Target, a phage integrase SAM-like domain-containing protein from an unclassified Chryseobacterium: MKNHFLGIDEKKMTIIEIFKDHNQQMKDLIGKSFSKGTWDRYETSLRHTKEFMKWKYKVSDMDERDINPAFISNYEFWLRTVRKCANNKAKQLIHRII

Starting antibody Fv: VH: QVQLQQSGAELVRPGTSVKISCKASGYGVTKSFIGWVKQRPGHGLEWIGDIILDEGDTNYNEKFKGKATLTADTSSSTAYMQLSSLTSEDSAVYFCATKKLENYYWGQGTTLTVSS VL: DIQMTQSSSSFSVSLGDRTTITCKASEDIYNQLAWFQQKPGNAPRLLISGASNLQTGVPSRFSGSGSGKDYTLSITSLQTEDVATYYCQQQLSLLYTFGGGTKLEIK

A model of the two together, with the target as the first chain:
């Protein structure tokens, strides 16, 4: 077995891929572990995260390896001051990446 | 490292159209925007608009709507700007630019001369 | 549109002196401001992001400050290679806008 394939350049997920995967798992469990309302809030957070990335970085998506504490602080600023949104589930998911 | 290579200088007549290209290379460049900037002597820098290469999402400066049309070819990582109904006021150097994280990258500029 | 105003179109400054270039936004831009340097025949070069964050490879004699609507680029100990035009750019809105530029010349 070659350690080479396990130890180098393993593909990391993008932010949108992480959200979509998480939200799909949650959607599959509506009525069991989660309400539809909870899933709706995570879908809204995905949309806000796309808007934020376009606002701050002018990108459609970002590699998870590019996320740092400045991402979080800029996102919180943007939600509060530019987007003017009170609640968002994205912070919880993004903190798990960091 | 991101590199942007623009098409060459153009000399054209009023009332025609021209299409300027900007080829991007580097990791992750298709997720990023290509922005277009106009520079005439004495007029500084003007942001024309931008396009995200893989999605084709555009944002236009209202001043350039109807003048500029931004398109992209994702497979070649190339953005295009078409300028229509050319007048002498369109004579300028045009730059493409992009960001990756905190870094800005610029094309070398394309000089457009509209001469009657 | 957010208008950006650089009140001086040009300065003459002596080598070794300190100078400041100002930029005013038509509304609060919350430090979403960049400074660019441009020399004739070249593309602009990013100096400062986020109003005060010096880019890698930019000499430490450059600094940015300000808040709200009012922003400043400072150059200490002016060098010959600093002769250029300097532009501010707001990045608060999706439509970026530039100031009119300030040309720095040596006396």
């Amino acid at each position: 077995m070659k350690n080479h394939f396990l130890g180098i350049d393993e593909k990391k997920m993008t932010i949108i891929e992480i959200f979509k995967d998480h939200n799909q798992q949650m959607k599959d469990l509506i009525g069991k572990s989660f309400s539809k309302g909870t899933w709706d809030r995570y879908e809204t957070s995905l949309r806000h995260t796309k808007e934020f990335m376009k606002w701050k970085y002018k990108v459609s998506d970002m590699d998870e390896r590019d996320i740092n504490p400045a991402f979080i602080s800029n996102y919180e600023f943007w939600l509060r001051t530019v987007r003017k949104c009170a609640n968002n589930k994205a912070k919880q998911l993004i903190h798990r990446i960091i | 490292q991101v590199q942007l290579q623009q098409s060459g200088a153009e000399l054209v007549r009023p009332g025609t159209s021209v299409k300027i290209s900007c080829k991007a290379s580097g990791y992750g460049v298709t997720k990023s925007f290509i922005g277009w900037v106009k520079q005439r002597p004495g007029h500084g820098l003007e942001w024309i608009g931008d396009i995200i290469l893989d999605e084709g999402d555009t944002n236009y400066n209202e001043k350039f709507k109807g003048k500029a049309t931004l398109t992209a070819d994702t497979s070649s990582s190339t953005a295009y700007m078409q300028l229509s109904s050319l007048t002498s006021e369109d004579s300028a150097v045009y730059f493409c630019a992009t960001k990756k994280l905190e870094n800005y990258y610029w094309g070398q500029g394309t000089t457009l001369t509209v001469s009657s | 549109d957010i208008q950006m105003t650089q009140s001086s179109s040009s300065f003459s400054v002596s080598l070794g002196d300190r100078t400041t270039i100002t930029c005013k936004a038509s509304e609060d831009i919350y430090n979403q401001l960049a400074w660019f340097q441009q020399k004739p025949g070249n593309a602009p070069r990013l100096l400062i992001s986020g109003a005060s964050n010096l880019q890698t490879g930019v000499p430490s004699r450059f600094s940015g400050s300000g808040s709200g609507k009012d922003y400043t680029l400072s150059i200490t100990s002016l060098q010959t290679e600093d002769v250029a035009t300097y532009y501010c750019q707001q990045q608060l809105s999706l439509l970026y806008t530039f100031g009119g530029g300030t040309k720095l010349e040596i006396k």

The site ran from a helix ending in Lys54 to Tyr57 through the loop from Lys58 to Asp63, and included helical Asp66, Phe77 and Thr81. VH lay along the loop and offered acidic side chains to Lys54 and Lys58, while VL met Trp55, Phe77 and Thr81. Binder residues are prefixed VH or VL, and unprefixed residues are the target's. Each chain is numbered sequentially.

None of these antibodies was made or assayed, so every structure and outcome is a computed prediction. Each variant was built on, and compared with, the best design so far, called the parent.

## Variant 1

With VH D50E and VL Y96F, binding was predicted to be far looser than the parent's. Both original residues had lain against Lys58, and VH Asp50, in CDR-H2, had formed a salt bridge with it. The variant gave no reliable pose. Lengthening the acid or removing the tyrosine hydroxyl may have disturbed the fit around this lysine.

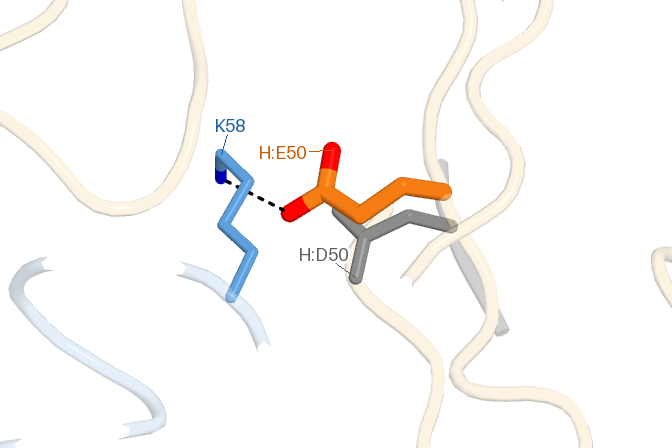
VH D50E beside Lys58, with the old side chain in gray, the new in orange and target residues in blue. Each close-up shows one of several predicted models, with close polar atoms joined by dashes; the text goes by what most predictions agree on, which may be fewer bonds.

## Variant 2

VH E55F greatly destabilized the modelled complex. Phenylalanine kept the glutamate's contact with Ser60 but could not form its salt bridge to Lys54, and VL Gln32 lost a hydrogen bond to Lys56. An uncharged ring probably suited this lysine-rich surface poorly.

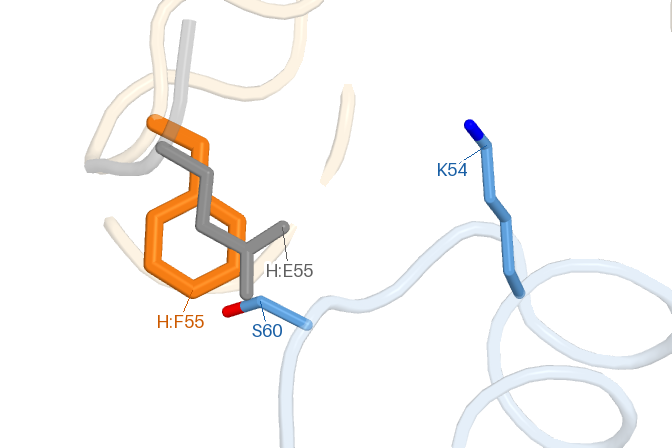
VH E55F with Lys54 and Ser60.

## Variant 3

For VH F33Y with VH D57E, the predicted binding outlook was positive, and this variant became the parent. In CDR-H1, VH Tyr33 kept the main-chain hydrogen bond to Lys58 and extended the ring's contacts to Lys54 and Val59. The longer acid at VH 57 still paired with Lys54.

VH Asn59 gained a hydrogen bond to Lys54 while VH Glu55 lost its salt bridge, so that particular bridge appeared dispensable. Neither substitution could be credited alone.

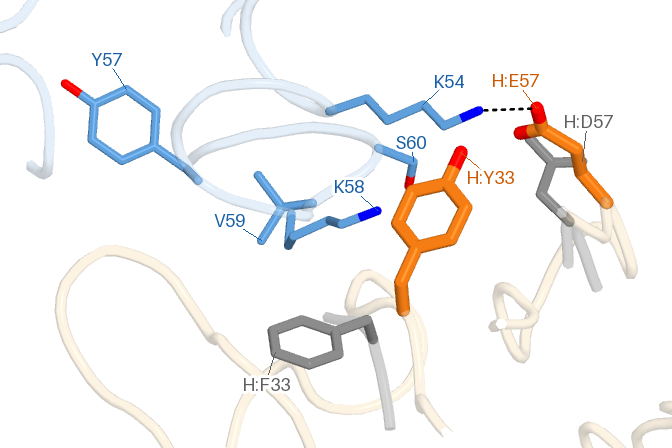
VH F33Y and D57E with Lys54 and Tyr57 to Ser60.

## Variant 4

The variant carrying VH K31R and VL S93R was predicted to be a much weaker binder. VH Arg31 kept the backbone bond to Ser60, touched Asp61 and formed a salt bridge with Asp63. VL 93 had no lasting target contact before or after. Elsewhere, VH Tyr33 lost Val59, and hydrogen bonds from VH Asn59 to Lys54 and VH Leu101 to Tyr57 disappeared. An attractive new ion pair did not guarantee a better interface.

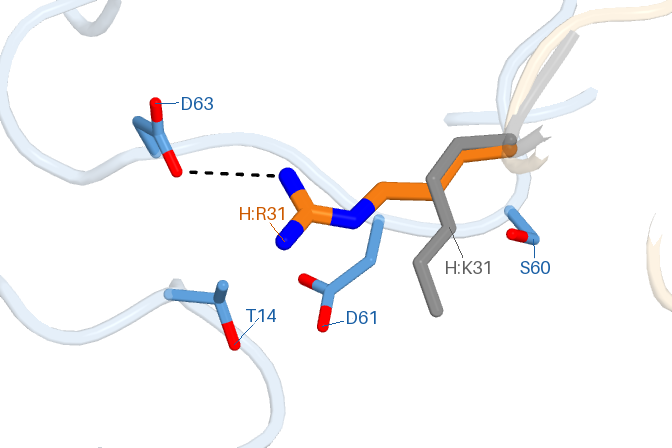
VH K31R with Thr14, Ser60, Asp61 and Asp63.

## Variant 5

For VH Y27E, the computed verdict was an equivalent binder. In this parent the CDR-H1 tyrosine only grazed Asp63, and the glutamate merely brushed Lys12. Trading one marginal contact for another apparently mattered little, and the parent was retained.

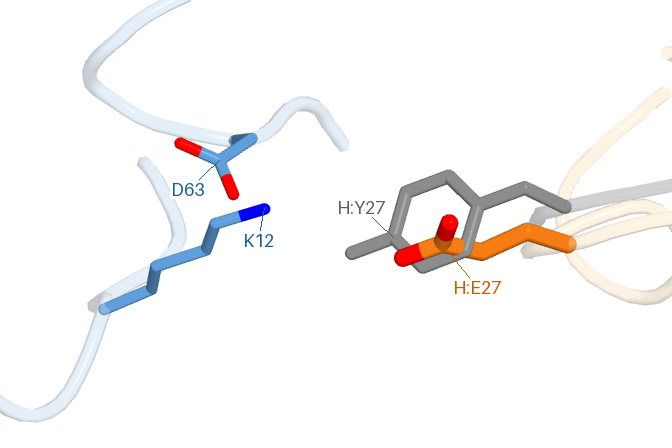
VH Y27E with Lys12 and Asp63.

## Variant 6

VH I52L was a predicted gain for binding and was carried forward. Both isomers rested against Ser60 from CDR-H2, so the contacts did not explain the improvement. Leucine branches farther from the backbone and may simply have fitted more comfortably.

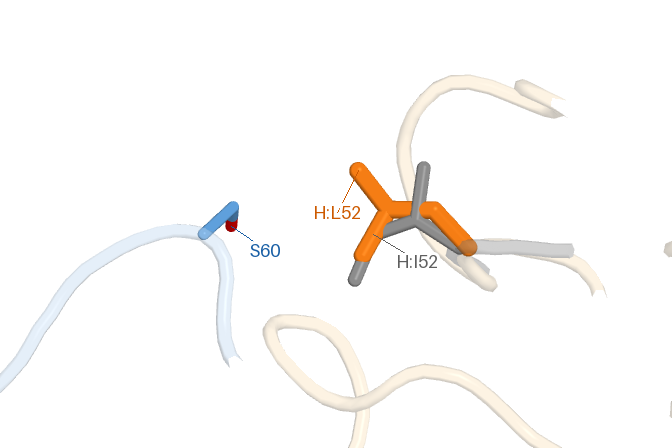
VH I52L beside Ser60.

## Variant 7

Together, VH K31Q, D54L, L101Y and E102T left predicted binding on par with the parent, which was kept. VH Gln31 preserved the backbone bond to Ser60, and VH 54 still only skimmed that serine. In CDR-H3, VH Tyr101 retained the leucine's contacts with Tyr57, Val59, Met62 and Asp66 and added a hydrogen bond to Asp66. VH Thr102 gave up faint contacts with Tyr57 and Asn68. These positions seemed tolerant, although opposing effects could have cancelled.

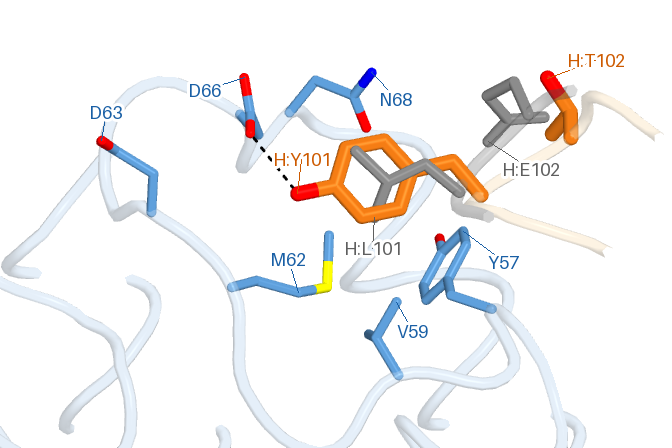
VH L101Y and E102T with Tyr57, Val59, Met62, Asp63, Asp66 and Asn68.

## Variant 8

VH Y33E was predicted to destabilize the complex severely. Glutamate held on to Lys58, backbone bond included, but lost the ring's contacts with Lys54 and Val59. The salt bridge from VH Asp50 to Lys58 also broke. Even between two lysines, an aromatic surface seemed more useful than another negative charge.

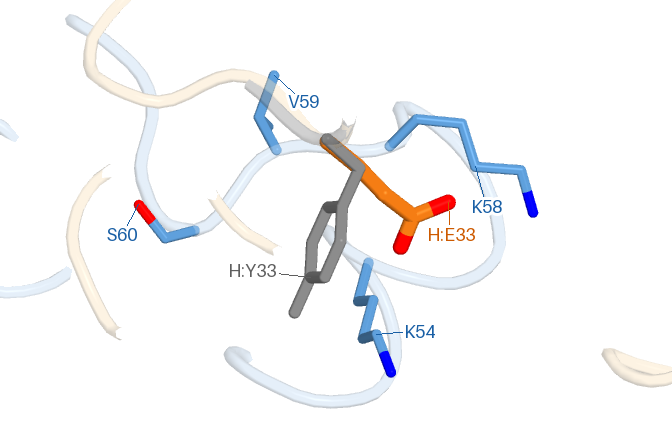
VH Y33E with Lys54, Lys58, Val59 and Ser60.

## Variant 9

The modelled outlook for VH T30I, K31R, D54S and Y104T was favorable, and all four passed into the new parent. VH Arg31 kept the main-chain pairing with Ser60 and added another hydrogen bond to it and a contact with Asp61. VH 54 remained marginal, and VH 30 and 104 had no persistent target contact in either form. VH Lys99 gained contact with Tyr57, while VL Tyr96 eased away from Lys58.

The arginine was a plausible contributor but was not isolated. Its presence here suggested that the loss in variant 4 arose from VL S93R or from the different context.

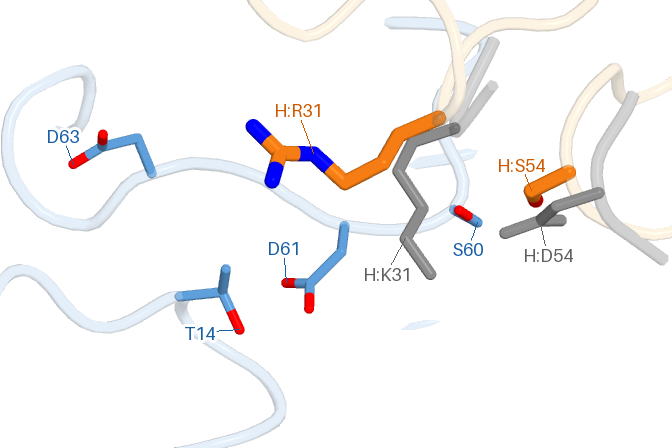
VH K31R and D54S with Thr14, Ser60, Asp61 and Asp63.

## Variant 10

VH S32Q with VL Y96V made a weaker predicted binder than the parent. Glutamine, like serine, only grazed Lys58 and Val59, while valine lost the CDR-L3 tyrosine's light contacts with Trp55 and Lys58. VH Lys99 no longer lay against Tyr57. The smaller VL side chain may have left the site less well supported, and a new salt bridge from VH Arg31 to Asp63 did not compensate.

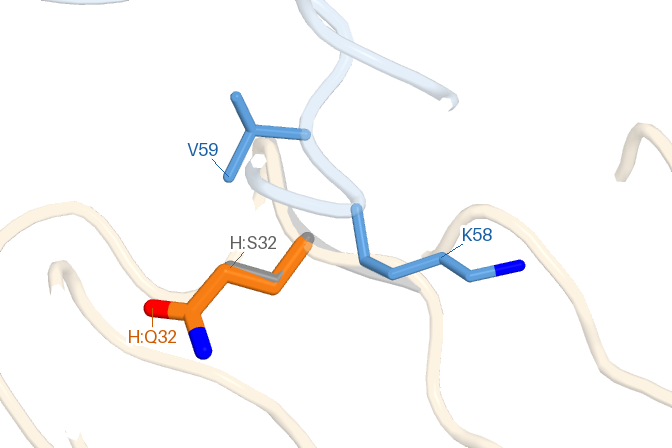
VH S32Q with Lys58 and Val59.

## Variant 11

VH Y27F, R31F and S32G, combined with VL Y96K, were computed to give a badly impaired binder. VH Phe27 lacked the hydroxyl that bonded to Asp63 in this parent. VH Phe31 kept the Ser60 bonds and Asp61 contact and reached Thr14, while VH 32 stayed marginal. VL Lys96 lost touch with the target and may have put unwelcome positive charge near Lys58, though the cause was not isolated.

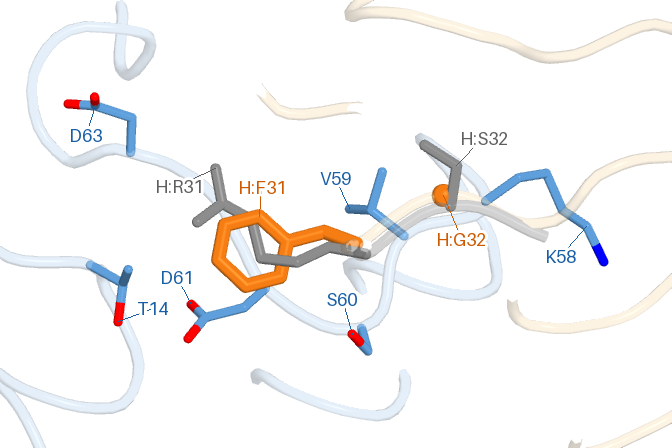
VH R31F and S32G with Thr14, Lys58 to Asp61, and Asp63.

## Variant 12

VH K99L with VL Y30G amounted to a predicted loss for binding. VH Lys99, in CDR-H3, had hydrogen-bonded to the Lys56 backbone and lain along Tyr57 and Lys58; leucine did neither. In CDR-L1, glycine gave up the ring that covered Phe77 and Thr81. Either loss could have accounted for the result.

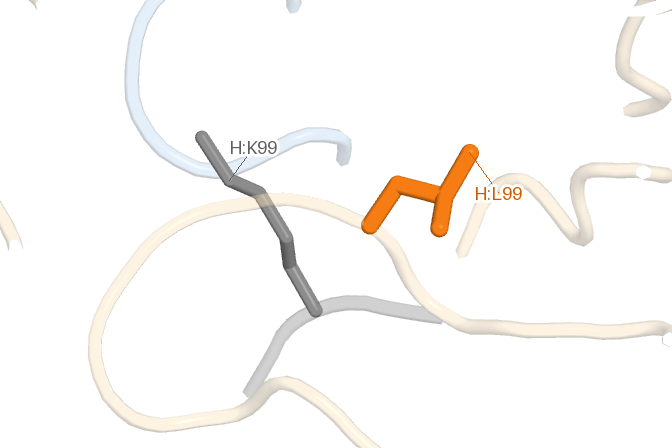
VH K99L, with the old binder superimposed on the new pose and no target residue near enough to draw.

## Variant 13

VH R31K, E57D and L101G with VL L92F were expected to bind more loosely than the parent. VH Lys31 had one fewer bond to Ser60, and VH Gly101 lost the contact with Asp66. VH Asp57 still paired with Lys54. VL Phe92 kept the backbone bond to Trp55 and added packing against Trp55 and Val82, but any benefit was apparently outweighed.

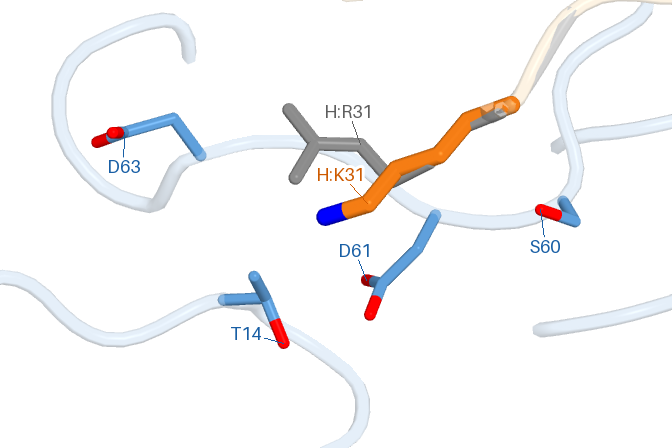
VH R31K with Thr14, Ser60, Asp61 and Asp63.

## Variant 14

VH Y27G with VH Y33R strongly destabilized the predicted complex. Glycine lost the bond to Asp63, and arginine replaced the ring's broad packing with only a hydrogen bond to the Lys58 backbone. The pose shifted, and VH Arg31 let go of Ser60 and Asp61. A cation between Lys54 and Lys58 was the likelier culprit, since VH 27 had tolerated substitution earlier.

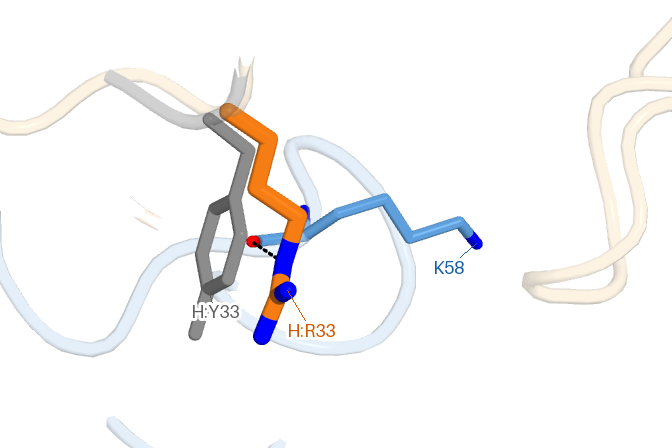
VH Y33R beside Lys58, with the old binder superimposed on the new pose.

## Variant 15

The predicted effect of VL Y30F was neutral, and the parent stood. Phenylalanine covered Phe77 and Thr81 as tyrosine had, suggesting that this patch needed no hydroxyl.

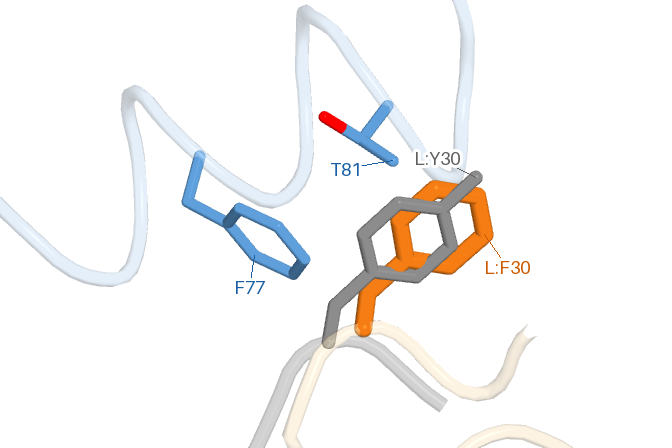
VL Y30F with Phe77 and Thr81.

## Variant 16

With VH S32N and Y33F, the modelled binder was about as effective as the parent and did not replace it. Asparagine remained marginal near Lys58 and Val59. Phenylalanine reproduced the tyrosine's packing against Lys54, Lys58 and Val59 and its backbone bond. The ring thus seemed to matter more than the hydroxyl, a reason not to credit variant 3 to VH F33Y alone.

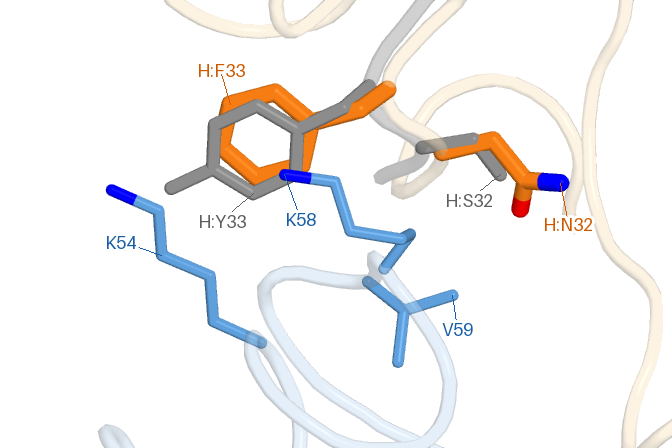
VH Y33F and S32N with Lys54, Lys58 and Val59.

## Variant 17

The computed verdict on VH Y33E with VH K99P was a greatly impaired binder. Glutamate formed a salt bridge to Lys54 but lost Val59. Proline touched Lys58 but gave up the Lys56 bond and Tyr57 contact. VH Asp50 switched from Lys58 to Lys54, so both variants with VH Glu33 had broken the same ion pair.

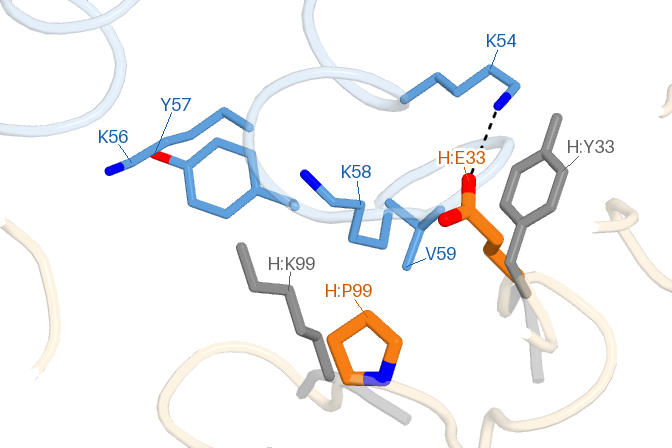
VH Y33E and K99P with Lys54 and Lys56 to Val59.

## Variant 18

VH D50P with VL L94A was a large predicted loss for binding. Proline abolished the salt bridge to Lys58 and may also have strained the backbone. In CDR-L3, alanine lost the leucine's packing against Trp55 and only brushed Lys58. A charged and a hydrophobic contact had gone together, so their shares could not be separated.

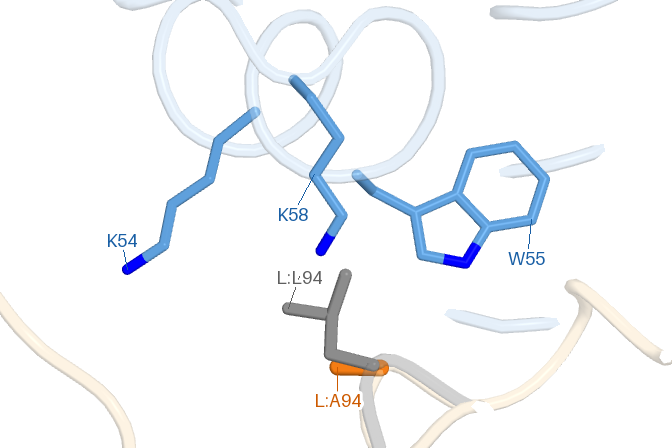
VL L94A with Lys54, Trp55 and Lys58.

## The final design

Variant 9 was the best design overall: VH: QVQLQQSGAELVRPGTSVKISCKASGYGVIRSYIGWVKQRPGHGLEWIGDILLSEGETNYNEKFKGKATLTADTSSSTAYMQLSSLTSEDSAVYFCATKKLENTYWGQGTTLTVSS VL: DIQMTQSSSSFSVSLGDRTTITCKASEDIYNQLAWFQQKPGNAPRLLISGASNLQTGVPSRFSGSGSGKDYTLSITSLQTEDVATYYCQQQLSLLYTFGGGTKLEIK

It carried VH T30I, K31R, F33Y, I52L, D54S, D57E and Y104T, with VL unchanged. Its interface was modelled with confidence, and its predicted binding was far better than that of the starting Fv.

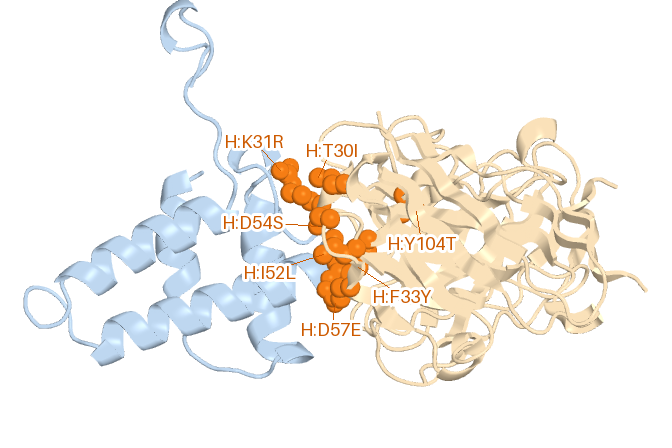
The final complex, with the target in pale blue, the binder in pale orange and side chains that differ from the start as orange spheres.

## What the target wanted

The predictions favored an aromatic ring at VH 33, tyrosine or phenylalanine, spread across Lys54, Lys58 and Val59. Around it they favored aspartate at VH 50 for Lys58, and an acid at VH 57 with VH Asn59 for Lys54. Along the target loop, leucine was preferred to isoleucine at VH 52. VH 31 bonded to Ser60 through its backbone whichever side chain it carried, with arginine in the best design.

Evidence from combined substitutions also favored keeping VH Lys99 for the Lys56 backbone, a bulky residue at VH 101 beside Asp66, a ring at VL 30 over Phe77 and Thr81, VL Leu94 against Trp55, and VL Tyr96 near Lys58. VL 92 supplied a backbone bond to Trp55.

The predictions argued most clearly against a charge at VH 33 and phenylalanine in place of VH Glu55. Less directly, they disfavored altering VH Asp50, shrinking the packing residues to glycine or alanine, and adding positive charge to CDR-L3. New salt bridges were generally a poor exchange for the existing fit around Lys54 and Lys58.